Tuning a nanobody against the HK97-gp10 tail component

A glycine on the face of a helix is the most distinctive residue of this site: with no side chain, it leaves a low patch among bulkier neighbours. The target is a bacteriophage HK97-gp10 tail component from Geodermatophilaceae, possibly a single domain of it, and the binder is a 116-residue nanobody. All structures and binding effects here are computed predictions, so experiments could show something different.

Target sequence: MPRPDIRVQIMRDGTGNAIRMTDEAVTLLVAEATAAVEGFAKIELDELVYSQPPAPSGYVRTGHLLNSVGHRLTGPTEGEVFASAEYAVHVHEGSVHNTPAKPFLVNALRREKRRTPARARRIARQLGLTQ

Starting nanobody: QVQLVESGGGLVRTGGSLRLSCAASGSTSGIYSFKWYRQAPGLQREWIATIRRDGRTSYASSVEGRFTGSRENEETVYLYLNNLEPEDTAVYYCEVFDTETFKFYWGQGTQVTVSS

This is the structural model for those sequences.
Amino acid sequence: MPRPDIRVQIMRDGTGNAIRMTDEAVTLLVAEATAAVEGFAKIELDELVYSQPPAPSGYVRTGHLLNSVGHRLTGPTEGEVFASAEYAVHVHEGSVHNTPAKPFLVNALRREKRRTPARARRIARQLGLTQ
Amino acid sequence: QVQLVESGGGLVRTGGSLRLSCAASGSTSGIYSFKWYRQAPGLQREWIATIRRDGRTSYASSVEGRFTGSRENEETVYLYLNNLEPEDTAVYYCEVFDTETFKFYWGQGTQVTVSS
């Protein structure tokens, strides 16, 4: 099992949403936010990893890290975004030998957090929960 | 919704060249970047190029120096395949992530076959 991967969780209270929502609306919000964080993580990888020269220590630009980014819904109000490439932790956190951190999942989560209120309002409109 | 259509594939000899295109249609204002992938029979899909909104490009090591991506406009990108080898035989796909729907969209692919 790829336990050494890195992952972030998306949950109801982690969305930062102040709008009162039904269980159906929260389920849709979490599902959409989780997919969005995956997409933003791949954008961050394009900018932080794949726009840079390869590291001298043998990182080859194969796209393996990019392809290892995915998401899953772990419950009706919970999702996760992960990177399962065996070296993902070292890319994300940097190394003890001064390789800079490239925190693509954390940056992606920050991008989504800024968007959560607008997403929640749109979902509420879609479900007829607003006048 | 975004629809992607690849074109430009075909049969070429070793050393030949092709230009692939990917045309996006539908609600395209949220497209951030285009990516090119390829998949040979029996192998996993392989990322080969990214063409960013601002026109900057990145390439997998396996194709760098031989393939060149370019952006015609916000809805159309090209991938120029040069010095083709039999190992380049694959179905070539384009993909976008749409920041309005937060979905990934794929084309149906275009076949490239390189003969010796």

Residues are numbered sequentially along each chain, not by an antibody scheme. At the start, the binder's CDR3 lays Phe97, Phe102 and Phe104 along the helix carrying that glycine, target Gly39. In CDR2, binder Arg52 and Arg56 form salt bridges with target Glu47, while framework Trp47 rests against target Tyr50, Arg61, Gly63 and Leu66. Each step makes one change to the baseline, meaning the best nanobody so far.

1. The F104M variant is predicted to bind far less tightly than the baseline. In CDR3, binder Phe104 lies against target Glu38, Gly39 and Lys42, whereas the methionine variant cannot be placed reliably on the target. A flat, rigid ring probably covers the backbone exposed at the glycine better than a flexible chain can. Phenylalanine stays.

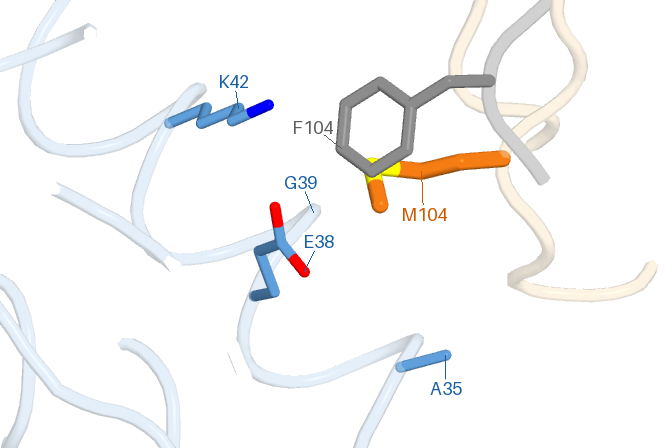
F104M beside target Ala35, Glu38, Gly39 and Lys42, with the old side chain in gray, the new one in orange and target residues in blue. Dashes in these pictures mark polar contacts in a single prediction; the description keeps to bonds found in a majority of the models.

2. As a variant of the baseline, T50S is a weaker predicted binder. Binder Thr50 in CDR2 only grazes target Asp46, and serine forms a hydrogen bond to it. Binder Tyr32 also gains a hydrogen bond to target Glu47, but binder Arg56 loses its salt bridge there. The new bonds apparently do not make up for the lost ion pair or the missing methyl group, and the change is dropped.

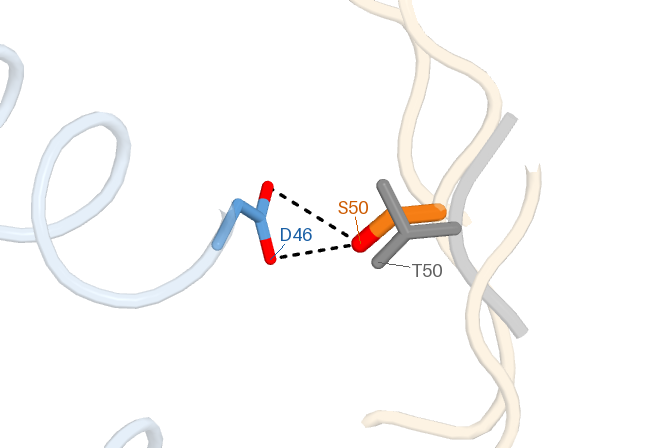
T50S next to target Asp46.

3. Predicted affinity decreases following S58L. Binder Ser58 in CDR2 touches target Tyr50 and hydrogen bonds to its backbone. Leucine spreads across target Asp46, Tyr50 and Ser51 but has no hydroxyl for that bond. Elsewhere, binder Arg52 loses its bond to the target Asp46 backbone, binder Arg56 its salt bridge, and binder Phe97 its contact with target Phe40. The extra bulk may nudge the whole interface, so serine stays.

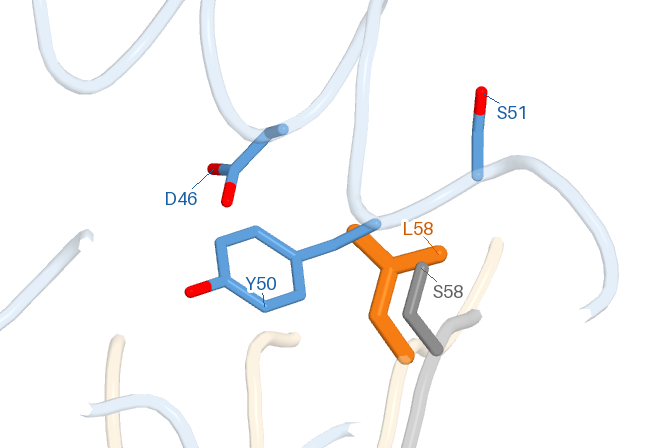
S58L with target Asp46, Tyr50 and Ser51.

4. Were the binder to take on T50K, the expected result would be a large loss of binding. Lysine looks like a natural partner for target Asp46, which the threonine brushes, yet no dependable bound arrangement emerges. There may be too little room for a long charged chain, especially as binder Lys35 already pairs with that aspartate. Threonine is retained.

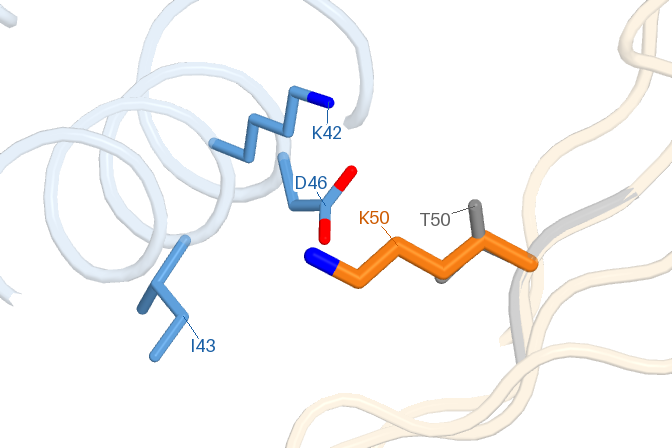
T50K laid onto the earlier design's pose, near target Lys42, Ile43 and Asp46.

5. Should R56Y be adopted, the target is predicted to be held more weakly. Binder Arg56 in CDR2 makes a salt bridge with target Glu47, which a neutral tyrosine cannot reproduce. Losing that pairing plausibly matters in this baseline, although the variant's placement is too uncertain to say what the ring does. The baseline keeps arginine.

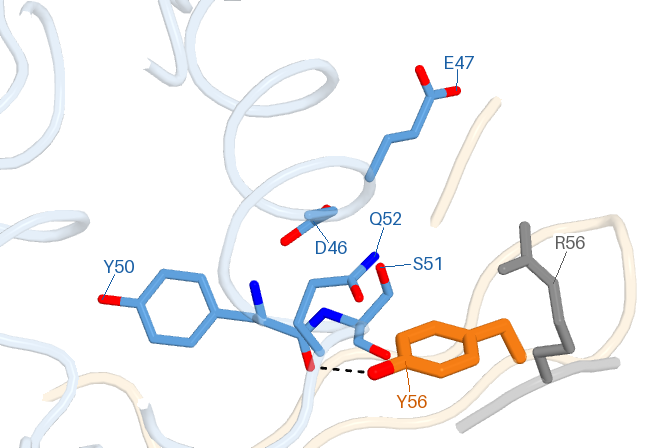
R56Y among target Asp46, Glu47, Tyr50, Ser51 and Gln52.

6. The Y32P variant is expected to bind more tightly than the baseline. This CDR1 position leans on target Ile43 both as tyrosine and as proline, so the contacts do not explain the gain. Proline restricts the backbone and might steady the loop while still offering a nonpolar surface. Y32P is carried forward into the new baseline.

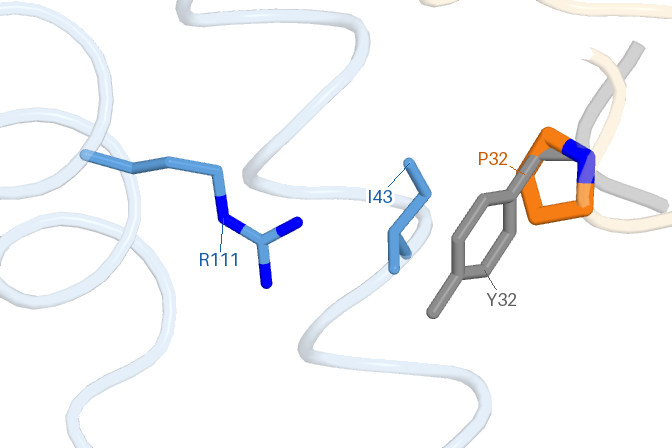
Y32P with target Ile43 and Arg111.

7. Set against that baseline, Y59R is modelled as an about equally effective binder. Binder Tyr59 in CDR2 uses its backbone to hydrogen bond with target Arg61, and the incoming arginine keeps only a glancing contact with that residue. The bond seems to contribute little, and the added charge brings no evident benefit. The change is not kept.

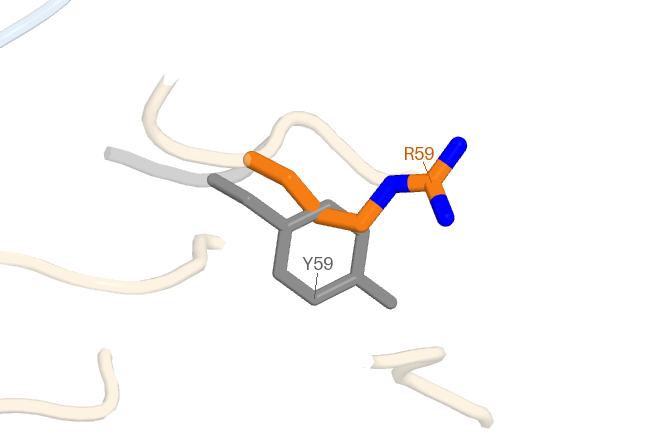
Y59R, with no target residue close enough to be drawn.

8. Computed affinity falls sharply following F104I. The contacts of binder Phe104 with target Glu38, Gly39 and Lys42 give way to a complex with no trustworthy geometry. Isoleucine and methionine are both hydrophobic and both do badly here, which suggests that this shallow patch calls for the shape of an aromatic ring. Phenylalanine stays again.

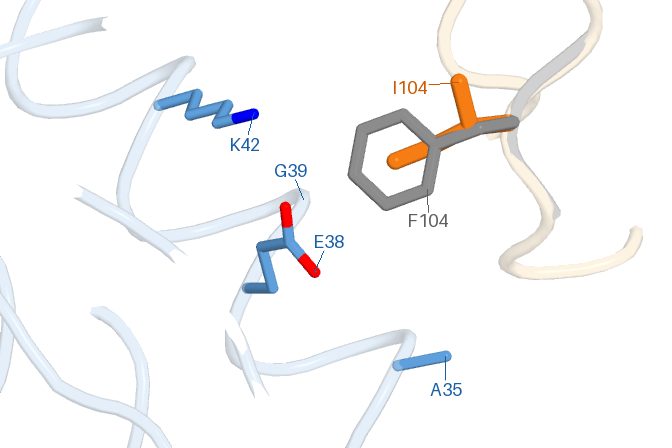
F104I laid onto the earlier design's pose, beside target Ala35, Glu38, Gly39 and Lys42.

9. Were the binder to take on F102T, the predicted result would be a large improvement in binding. In the baseline, binder Phe102 in CDR3 sits against target Ala36 and Arg119. Threonine touches target Ala36 and Phe40 and hydrogen bonds to target Arg119. Nearby, binder Thr99 now meets target Phe40, and the backbones of binder Thr99 and Glu100 bond to target Arg115. A small polar residue probably lets the loop settle closer to these arginines. That appears to outweigh losing the salt bridge from binder Arg52 to target Glu47 and the backbone bond from binder Tyr59 to target Arg61. F102T joins Y32P in the baseline.

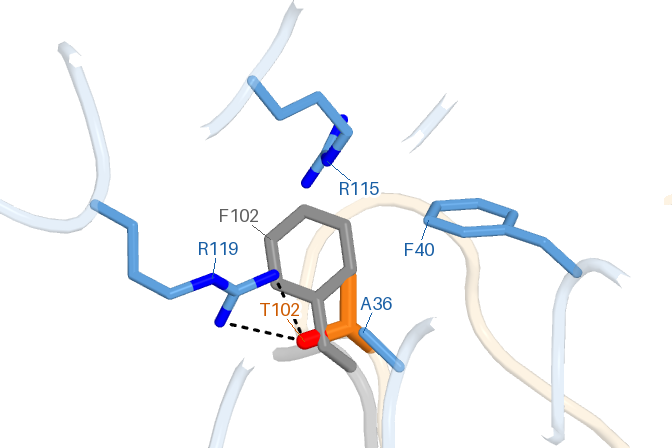
F102T with target Ala36, Phe40, Arg115 and Arg119.

10. With R56F, the target is expected to be held about equally tightly. By now binder Arg56 has no salt bridge and merely skims target Ser51, which may be why replacing it costs less than in step 5. Phenylalanine rests on target Tyr50 and Ser51. In exchange, binder Lys35 leaves target Leu66, binder Arg52 leaves target Ser51, and binder Ser58 loses its bond to the target Tyr50 backbone. The trade looks even, and the baseline stands.

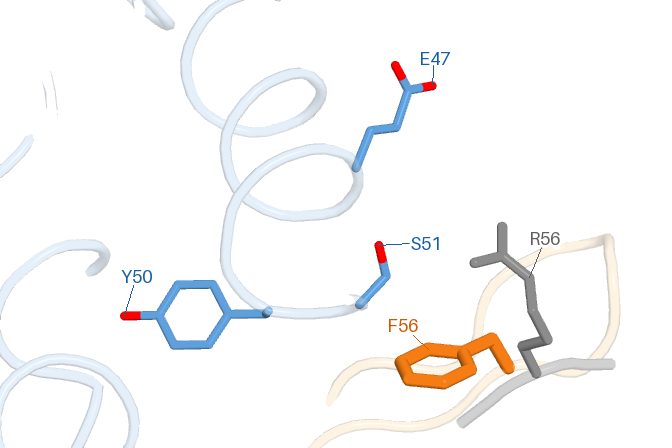
R56F near target Glu47, Tyr50 and Ser51.

11. The R52A variant is predicted to bind about as well as the baseline. Binder Arg52 in CDR2 bonds to the backbone of target Asp46 and touches target Ser51. Alanine makes no lasting contact, and the bond from binder Ser58 to target Tyr50 goes too. These polar contacts seem to carry little of the load in this baseline. With nothing gained, arginine remains.

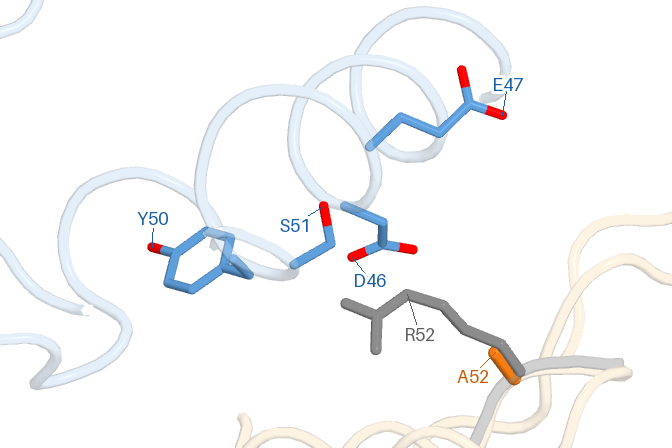
R52A with target Asp46, Glu47, Tyr50 and Ser51.

12. As a variant of the baseline, F97L is a far weaker predicted binder. Binder Phe97 in CDR3 covers target Ala36, Gly39, Phe40 and Ile43, a nonpolar stretch of the helix. With leucine the nanobody docks differently, and the new side chain ends up at target Asp46 and Leu66. Leucine probably cannot fill the original patch well enough to hold the binder in place. The change is discarded.

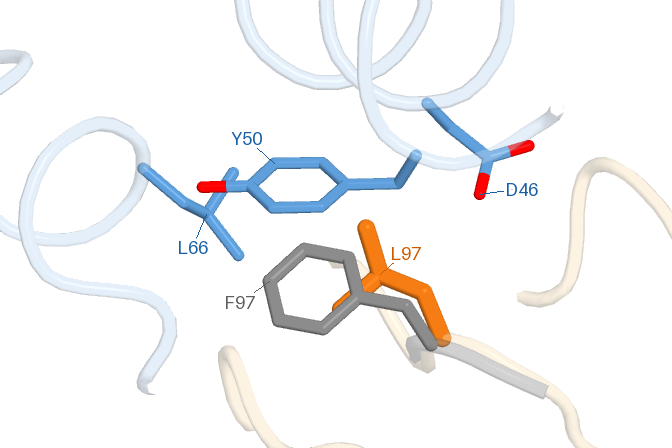
F97L with the old binder laid onto the new pose, near target Asp46, Tyr50 and Leu66.

13. Modelled affinity is roughly maintained following G30S. Neither glycine nor serine at this CDR1 position makes a persistent contact with the target, so a small addition here presumably has little to act on. The baseline keeps glycine.

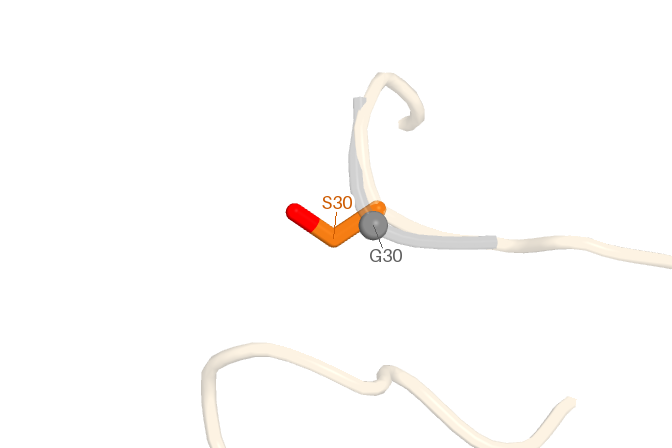
G30S, with no target residue near enough to be shown.

14. Taking on F97D would bring a large predicted loss of binding. The ring that covers target Ala36, Gly39, Phe40 and Ile43 is gone, and the variant finds no convincing way to dock. Aspartate would have to shed water to sit on this nonpolar surface, and target Asp46 nearby may repel it. It is not adopted.

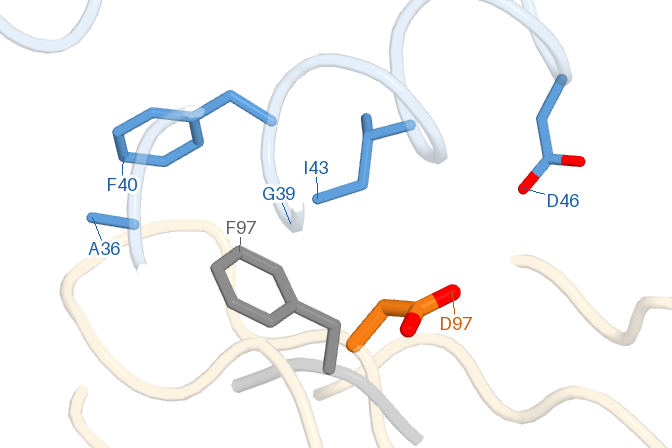
F97D with target Ala36, Gly39, Phe40, Ile43 and Asp46.

15. Should F97V be adopted, the target is expected to be held far more weakly. Valine is nonpolar, like the helix patch beneath binder Phe97, but this variant also lacks a well-defined complex. Together with leucine and aspartate, it points to the size and flat face of the ring as the likely requirement. Phenylalanine stays.

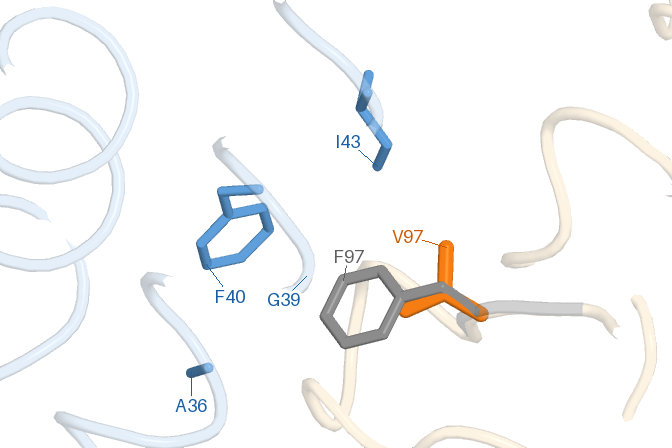
F97V laid onto the earlier design's pose, beside target Ala36, Gly39, Phe40 and Ile43.

16. The T99H variant is predicted to bind less tightly than the baseline. Histidine preserves what binder Thr99 does in CDR3, touching target Phe40 and bonding through its backbone to target Arg115. Binder Arg52 even regains its salt bridge with target Glu47, and binder Thr102 adds packing against target Arg119. These contacts do not account for the loss, a reminder that extra interactions need not make a better design. Threonine is kept.

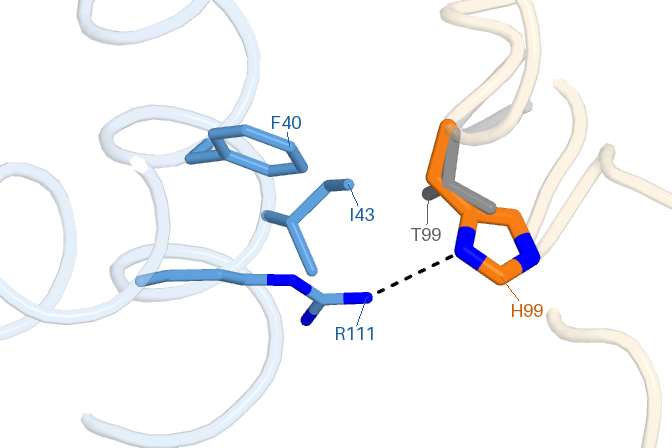
T99H near target Phe40, Ile43 and Arg111.

17. Compared with the baseline, P32L is an about equally effective binder in the predictions. Leucine rests on target Ile43 just as binder Pro32 does. Since it matches proline without locking the backbone, the gain in step 6 may owe more to replacing tyrosine with a smaller aliphatic residue than to rigidity. Proline remains.

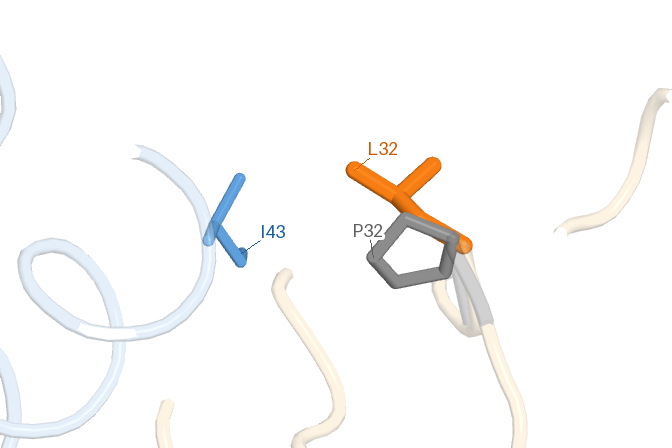
P32L next to target Ile43.

18. Predicted affinity holds about level following R52L. Binder Arg52 bonds to the target Asp46 backbone and touches target Ser51, whereas leucine simply lies against that aspartate. Binder Ser33 gains a hydrogen bond to target Asp46, and binder Phe104 loses touch with target Glu38. As with alanine, the position looks tolerant, and the baseline is unchanged.

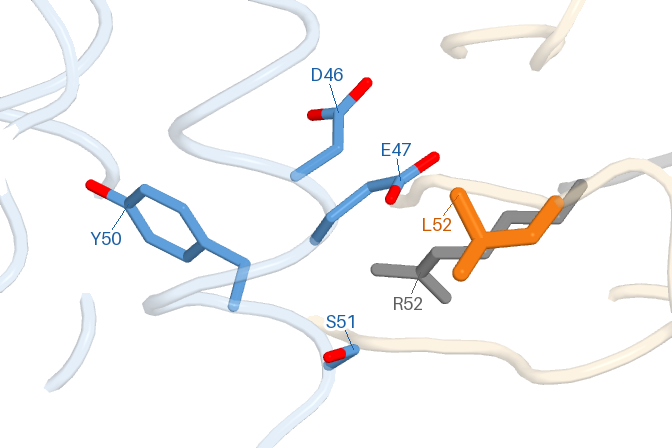
R52L with target Asp46, Glu47, Tyr50 and Ser51.

The best design overall carries Y32P and F102T, and it is predicted to bind far better than the starting nanobody, with a confidently modelled interface.

Final sequence: QVQLVESGGGLVRTGGSLRLSCAASGSTSGIPSFKWYRQAPGLQREWIATIRRDGRTSYASSVEGRFTGSRENEETVYLYLNNLEPEDTAVYYCEVFDTETTKFYWGQGTQVTVSS

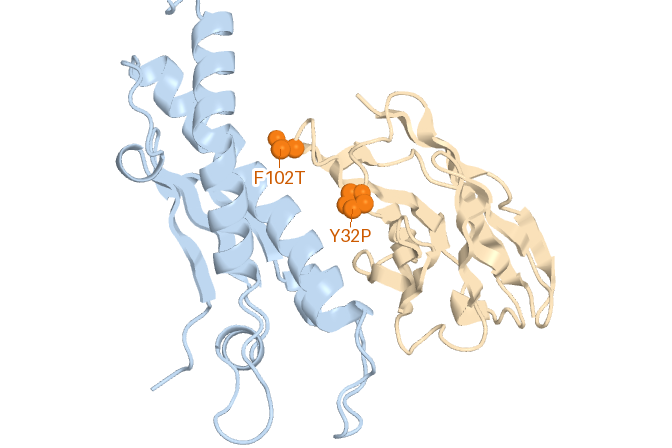
The whole final complex, with the target in pale blue, the binder in pale orange and the side chains changed by Y32P and F102T as orange spheres.

So what does this target want? Above all, the predictions favor phenylalanine at binder positions 97 and 104, covering the helix around target Gly39. Between them, they favor threonine at binder position 102, where a small side chain can touch target Phe40 and bond to target Arg119, and threonine over histidine at position 99, where the binder's backbone meets target Arg115. At binder position 32, an aliphatic residue such as proline or leucine suits target Ile43.

The framework adds contacts through binder Lys35, Trp47 and Ser61, although no step tests their importance. In the improved baselines, binder positions 30, 52, 56 and 59 accept the substitutions tried without a predicted gain. The predictions argue against aliphatic replacements for either key phenylalanine, aspartate at binder position 97, leucine in place of binder Ser58, and serine or lysine in place of binder Thr50. They also disfavor tyrosine for binder Arg56 while that arginine still pairs with target Glu47, so check what a residue does in the current baseline before you change it.